A binder for this bacterial thioesterase had to meet two kinds of surface at once. One was the edge of a β strand, where backbone groups offered hydrogen bonds to a partner strand. Beside it lay a helix and loops rich in aromatic and aliphatic side chains, bordered by polar ones. The chemical problem was to cover the nonpolar surface while keeping the strands aligned and leaving no polar group buried without a partner.

Target sequence: MLFERKKLIRFHHCDPAGIVFYPQYLVLCNELVEDWFDEGLGVNFFKLHSEMHHGVPMRHLEADFLAPSVHGDELTFTLGVDRLGGSSMRLAISAEKDGKVRFKALQTVVWADLEGTPRAVQIDDEWRERFSRYLIAQKD

The starting minibinder, 67 residues long: GFRVKSITIDFIDPLGKNNYYQLRKVVEKLKKEEKEIKKSLKDGEEIEFEFEDDDFSVEVKLKYIKE

Backbone model:
């Protein structure tokens, strides 16, 4: 399935002309990943970090900025798992309004144990099942 | 003018510092340098830079297009 949230473009996302400054989409992506863990996967980042001592630090990001967004736009953000690896996953994120894609990204995160010295760990069966609910139909 | 068509970011050591701190530094650098970068651009130009502090480094590639 896809995880979906509407996000309002606010004043602080924009330049003085009221157009979204492009790196703000990356901040919105991080917020969407937090929302996904909380409302999609059932474990918010505070519990993930503070109780489980796990995290999903970013290794790589590719993004395309396809059309401008302005102050007051309400964008529909979607997230799916494009690839689920042993200790990493690639998330496909897009933002659209009125059927027009404004932004899209591929974000690779590492499943990490943060207790002591941080290290990448294999995604266990419980978390693999959670992430697999959001696998996009095409798999490589 | 010119606009950013795409970005690629590689975090050289993603486990050294948390994601929020590293990404925020990238965003701040892009804000500081945007006007200067745009002054010398050509269509389709790719700009690559790496920045590093004590505990992390990132490689960023930007591709611009003339609008």
């Amino acid at each position: 399935m896809l995880f979906e949230r509407k996000k309002l473009i606010r004043f602080h996302h924009c330049d003085p002309a009221g157009i979204v400054f492009y790196p703000q989409y990356l901040v919105l992506c991080n917020e969407l990943v937090e929302d996904w863990f909380d409302e999609g996967l059932g474990v918010n980042f505070f519990k993930l970090h503070s109780e489980m001592h796990h995290g999903v630090p970013m290794r790589h990001l590719e993004a395309d900025f396809l059309a401008p967004s302005v102050h007051g736009d309400e964008l529909t953000f979607t997230l799916g798992v494009d690839r689920l690896g042993g200790s990493s996953m690639r998330l496909a994120i897009s933002a659209e309004k009125d059927g027009k894609v404004r932004f899209k990204a591929l974000q690779t995160v590492v499943w990490a144990d943060l207790e002591g010295t941080p290290r990448a760990v294999q995604i266990d069966d419980e978390w693999r099942e959670r992430f697999s609910r959001y696998l996009i139909a095409q798999k490589d | 003018g010119f606009r950013v068509k795409s970005i690629t970011i590689d975090f050289i050591d993603p486990l050294g510092k948390n994601n929020y701190y590293q990404l925020r530094k990238v965003v701040e650098k892009l804000k500081k340098e945007e006007k200067e970068i745009k002054k010398s651009l050509k269509d389709g130009e790719e700009i690559e830079f790496e920045f590093e502090d004590d505990d992390f480094s990132v490689e960023v590639k930007l591709k611009y297009i003339k609008e």

Binding was never measured, and every structure and outcome here is a computed prediction. At the outset, the binder's first strand paired with the target strand running from R59 to F65, and its helix lay across the target's Y22, P23 and L26. Each design was built from, and compared with, the best one so far, called the incumbent.

## Design 1: positions 20 and 64

With Y to H at position 20 and Y to W at position 64, interaction with the target was predicted to be essentially unaffected. The binder's Y20, on the helix, had rested against the target's N30, E34 and F45, while Y64, on the third strand, had grazed the target's Y22. Neither replacement kept a lasting contact, which suggested that these contacts contributed little in the starting design. The incumbent stayed.

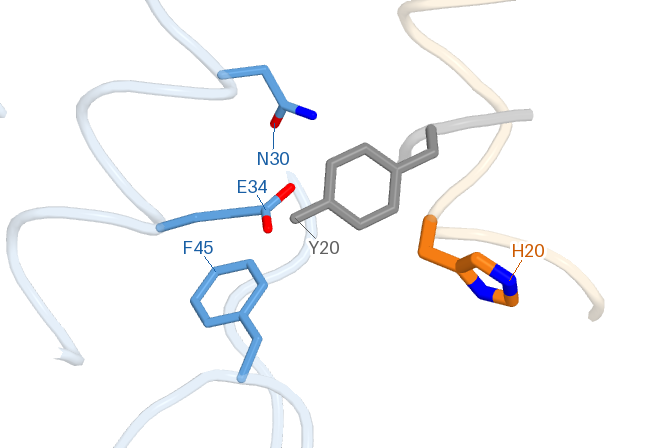
Y to H at binder position 20, with the old side chain in gray, the new one in orange and the target's N30, E34 and F45 in blue. Here and below, any dashes link polar atoms that lie close in one sampled model; the text goes by what most predictions agree on, which may be fewer bonds.

## Design 2: positions 21 and 62

When Y to E at position 21 and L to K at position 62 were introduced, the predicted verdict for binding was improvement. Helix position 21 engaged the target with neither side chain. On the third strand, K62 lay against the target's Y22 as leucine had, something lysine's long hydrocarbon stem allows, and the binder's V60 now reached that ring too. Fuller coverage of Y22 may have helped, but neither substitution could be credited alone. Both were carried forward in the new incumbent.

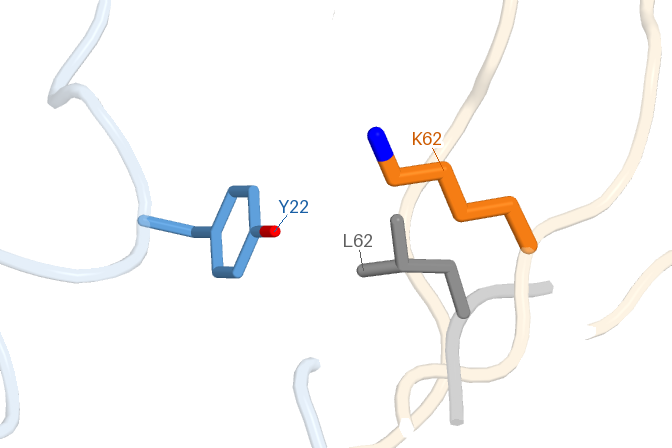
L to K at binder position 62 beside the target's Y22, with the old binder laid onto the new pose.

## Design 3: position 15

Once the binder took on L to F at position 15, its predicted engagement with the target was preserved. This loop leucine had touched the target's P118, R119 and A120, and the larger ring added P57, V110 and A112. The binder's N19 and Y20 also gained hydrogen bonds to target backbone, but its V60 and K62 left the target's Y22. Gains in one region may have offset losses in another, and the leucine was kept.

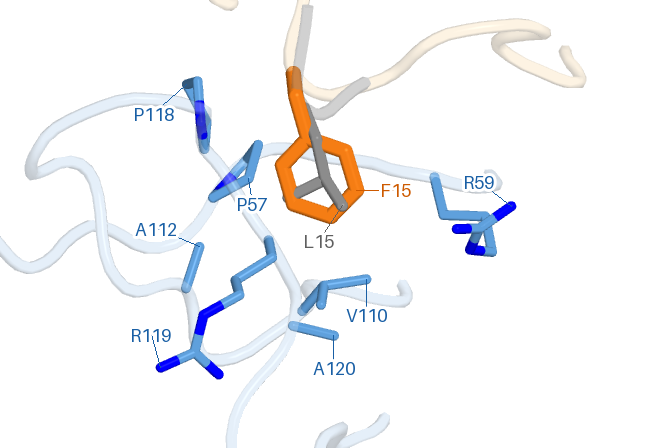
L to F at binder position 15, among the target's P57, R59, V110, A112, P118, R119 and A120.

## Design 4: positions 4 and 7

Under V to I at position 4 and I to R at position 7, the modelled interaction was strongly disfavoured. Both sat on the binder's first strand. V4 had nestled against the target's Y22 and F65, and I7 against L26 and F65, with its backbone bonded to A63. The variant could not be placed reliably on the target. Burying arginine's charge in that oily patch was the likelier cause, although the extra bulk at position 4 was not tested separately.

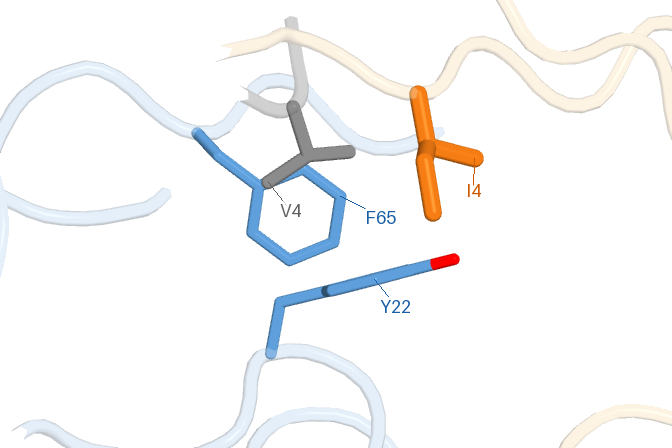
V to I at binder position 4 near the target's Y22 and F65, with the variant laid onto the earlier design's pose.

## Design 5: position 18

For N to S at position 18, the computed verdict was no real change. Neither small polar side chain held on to the target from this loop position. The binder's V60 lost touch with the target's Y22, without evident cost, and the incumbent remained.

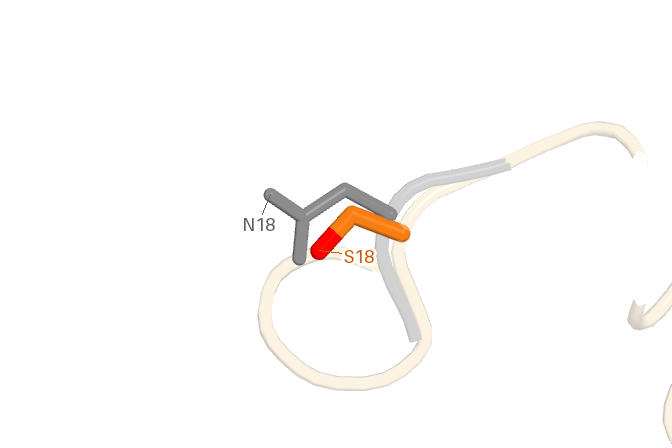
N to S at binder position 18, with no target residue close enough to be drawn.

## Design 6: position 8

With T to R at position 8, the binder was expected to engage the target about as well as before. Threonine, on the first strand, had only brushed the target's H60, L61 and E62, whereas arginine formed a salt bridge with E62. Exposed charge pairs often earn little because water already solvates both partners, which may have been the case here. The substitution was not kept.

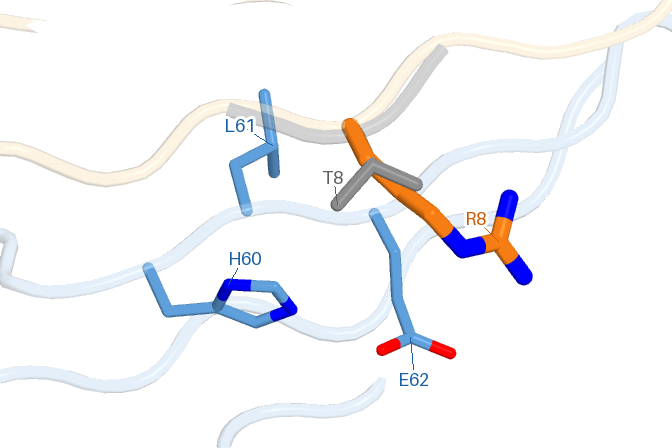
T to R at binder position 8, opposite the target's H60, L61 and E62.

## Design 7: positions 7 and 14

The variant carrying I to Y at position 7 and P to L at position 14 was predicted to bind far less well. The binder's I7 had fitted against the target's L26 and F65, and the loop residue P14 against R59. No dependable binding arrangement emerged. As in design 4, the loss of I7 was suspect, since a long or bulky side chain with a polar tip might not fit its site. Removing proline could also have loosened the loop, however.

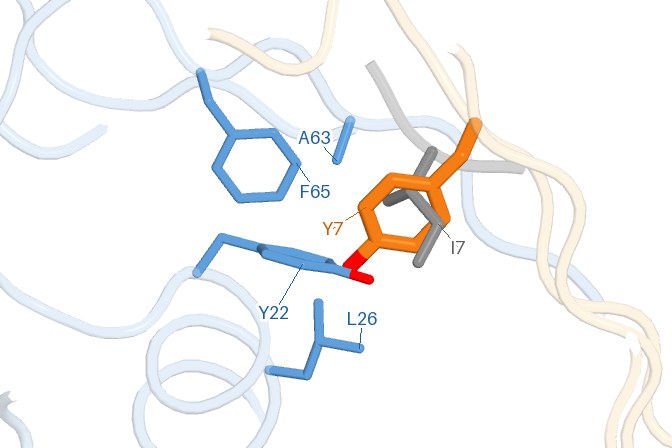
I to Y at binder position 7, surrounded by the target's Y22, L26, A63 and F65.

## Design 8: positions 10 and 60

When D to E at position 10 and V to A at position 60 were introduced, the predicted result was severe impairment. On the first strand, glutamate kept aspartate's hydrogen bond to the target's H60. On the third, the shorter alanine no longer reached the target's Y22, and the binder's K62 lost that contact too, while its S6 gained one with the target's D64. Uncovering Y22 was a tempting explanation, but design 3 had lost the same contacts harmlessly, so the size of the drop remained unexplained.

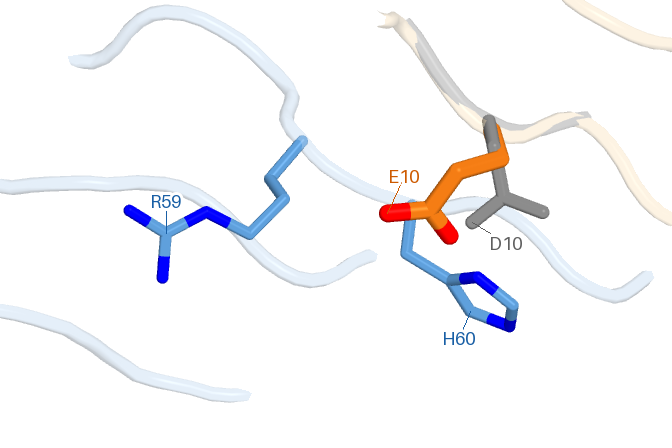
D to E at binder position 10, next to the target's R59 and H60.

## Design 9: position 8

After the binder took on T to N at position 8, its modelled engagement was preserved. Asparagine leaned on the target's E62, which threonine had only skimmed. Elsewhere, the binder's Y20 gained a hydrogen bond to the target's E34, and its L15 slipped off the target's P118. With threonine, arginine and asparagine faring alike, this position appeared tolerant of polar side chains. The incumbent was retained.

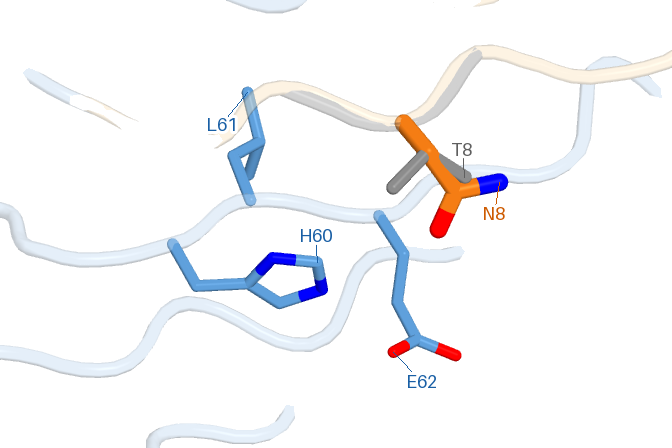
T to N at binder position 8, alongside the target's H60, L61 and E62.

## Design 10: positions 14 and 62

Under P to I at position 14 and K to W at position 62, the predicted interaction was about the same. Isoleucine extended the loop's reach from the target's R59 to P57, M58 and V110, and tryptophan met the target's Y22 as lysine had. The binder's N19 gained hydrogen bonds to the target's N30 and V56 backbone, yet the broader interface brought no advantage and was not adopted. Proline evidently could be replaced, which pointed further suspicion at position 7 in design 7.

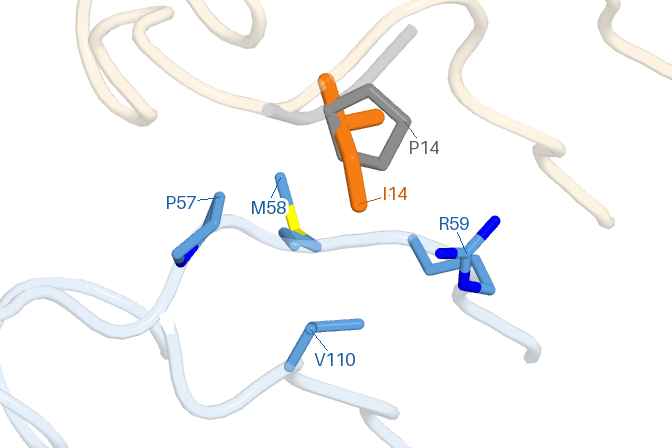
P to I at binder position 14, against the target's P57, M58, R59 and V110.

## Design 11: position 26

With V to L at position 26, the computed verdict for binding was improvement. The valine, on the binder's helix, had made no persistent contact, while the longer leucine just reached the target's own L26. The binder's Y20 also gained a hydrogen bond to the target's E34, though that bond had appeared without benefit in design 9. Such small changes hardly explained the gain; leucine suits helices better than valine and may have steadied this one. This design became the incumbent.

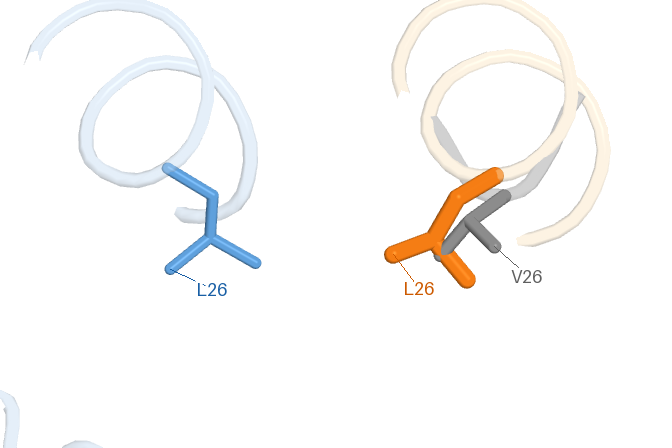
V to L at binder position 26, near the target's L26.

## Design 12: position 30

When the binder took on L to S at position 30, its engagement was predicted to be greatly impaired. The helix leucine had covered the target's Y22 and P23. Serine instead made a hydrogen bond to Y22, as did the binder's K62, while the binder's V60 left that ring and its L23 left the target's V27 and N30. The new polar bonds apparently could not replace a close nonpolar fit.

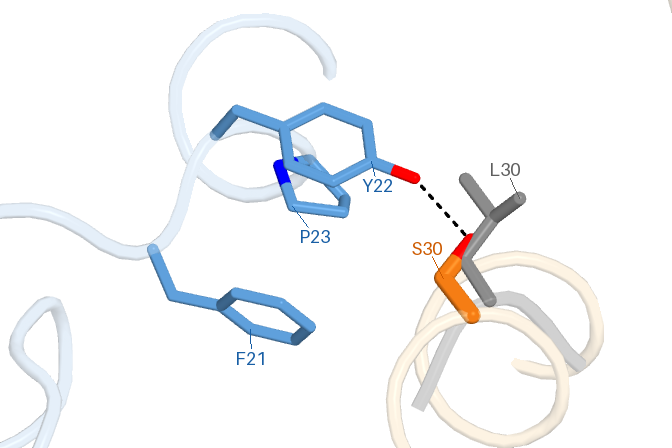
L to S at binder position 30, facing the target's F21, Y22 and P23.

## Design 13: position 30

Under L to H at position 30, the modelled interaction was heavily disfavoured. Histidine held neither of leucine's partners, the target's Y22 and P23. The binder's E34 formed a hydrogen bond to Y22, but its I9 and Y20 lost theirs to the target's H60 and E34. Since histidine is much larger than serine, their shared polarity seemed a better explanation than lost volume alone.

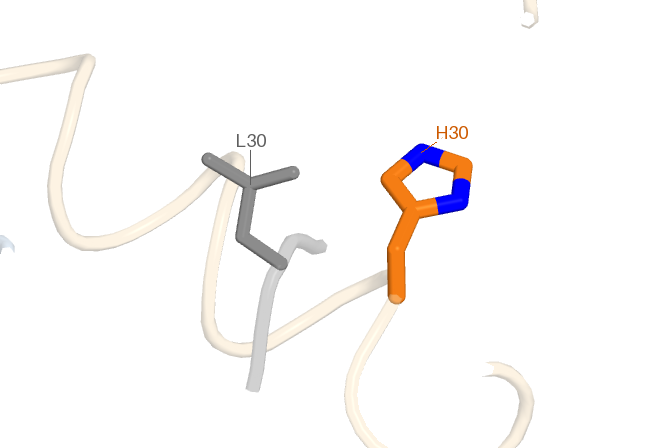
L to H at binder position 30, with the old binder laid onto the new pose and no target residue close enough to be drawn.

## Design 14: position 23

For L to Y at position 23, the predicted verdict was impairment. From the binder's helix, leucine had fitted among the target's L26, V27, N30 and M58. Tyrosine kept the others but lost V27, suggesting that a flat ring matched this hollow less well than a branched aliphatic side chain.

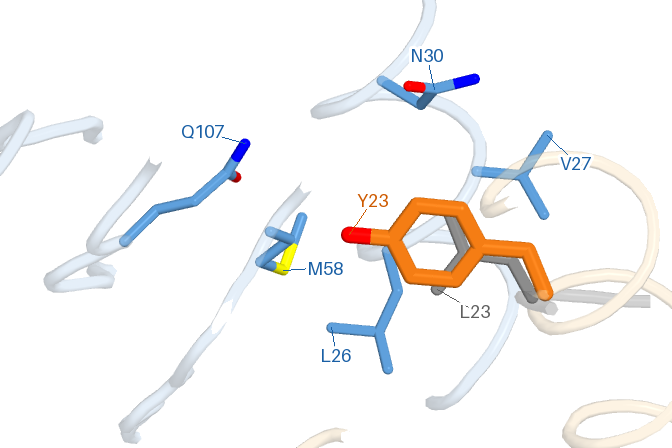
L to Y at binder position 23, among the target's L26, V27, N30, M58 and Q107.

## Design 15: position 23

With L to W at position 23, the binder was expected to engage the target less well. Tryptophan retained the target's L26 and N30 but lost V27 and M58. The binder's N19, Y20 and V60 also gave up contacts with the target's M58, E34 and Y22, respectively. Both aromatic replacements thus seemed too bulky for the space leucine occupied.

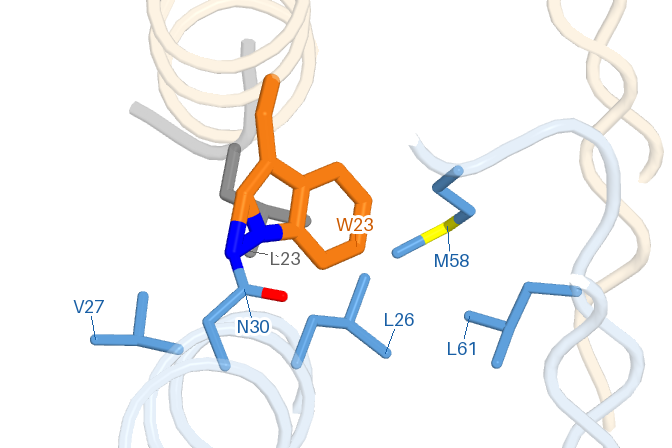
L to W at binder position 23, with the target's L26, V27, N30, M58 and L61.

## Design 16: positions 30 and 60

Under L to F at position 30 and V to F at position 60, interaction with the target was predicted to be disfavoured. The binder's F30 kept leucine's contacts with the target's Y22 and P23, but its F60 lost valine's contact with Y22. The decline was milder than with serine or histidine at position 30, consistent with a preference for nonpolar character there. Which phenylalanine caused it could not be determined.

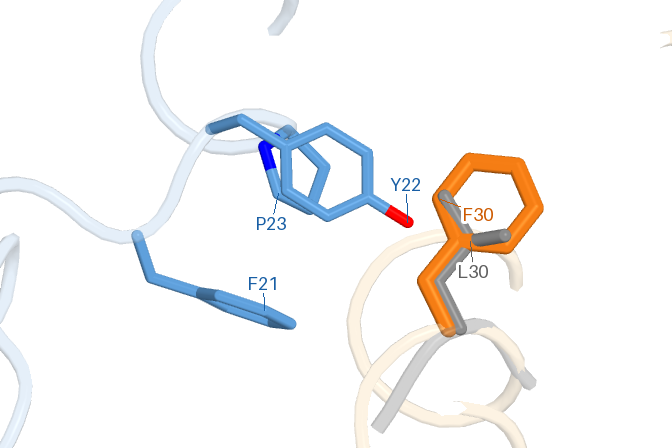
L to F at binder position 30, beside the target's F21, Y22 and P23.

## Design 17: position 31

When K to M at position 31 was introduced, the computed verdict was a large impairment. The helix lysine had lain along the target's F21, and methionine added P23 and Q24. However, the binder's N19, L23 and V60 lost their contacts with the target's M58, V27 and Y22, respectively, while its first strand gained others. The binder may have shifted to a poorer seating, but the contacts did not clearly account for so large a drop.

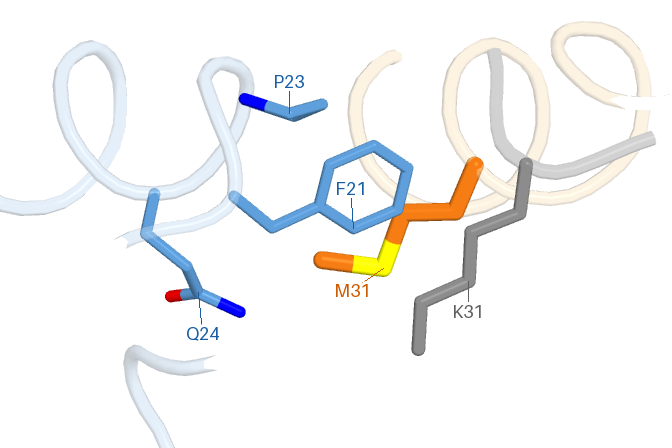
K to M at binder position 31, near the target's F21, P23 and Q24.

## What the predictions favoured

The best design overall was design 11, carrying Y to E at position 21, V to L at position 26 and L to K at position 62. It had a confidently modelled interface and was predicted to bind far better than the starting design.

Final sequence: GFRVKSITIDFIDPLGKNNYEQLRKLVEKLKKEEKEIKKSLKDGEEIEFEFEDDDFSVEVKKKYIKE

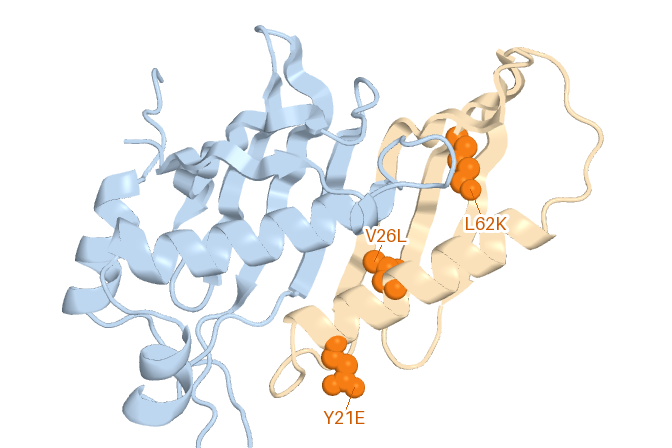
The final complex, with the target in pale blue, the binder in pale orange and the side chains that differ from the start as orange spheres.

The predictions favoured a binder strand whose K5, I7, I9 and F11 paired through the backbone with the target's F65, A63, L61 and R59. Compact nonpolar side chains at binder positions 4 and 7 covered the target's F65, and D10 bonded to its H60. Arginine and tyrosine at position 7 looked worth avoiding, though each was tried only alongside another substitution.

On the binder's helix, the predictions favoured leucine at position 23 against the target's L26, V27 and M58, leucine over valine at 26, leucine at 30 over the target's Y22 and P23, and lysine at 31 along its F21. Valine at binder position 60 also covered Y22, and both designs that replaced it fared worse, again with a second substitution present. Binder positions 8, 14, 15, 18 and 62 were more forgiving, but extra contacts there brought no predicted gain. The clearest things to avoid were aromatic bulk at position 23, polar side chains at 30 and methionine at 31.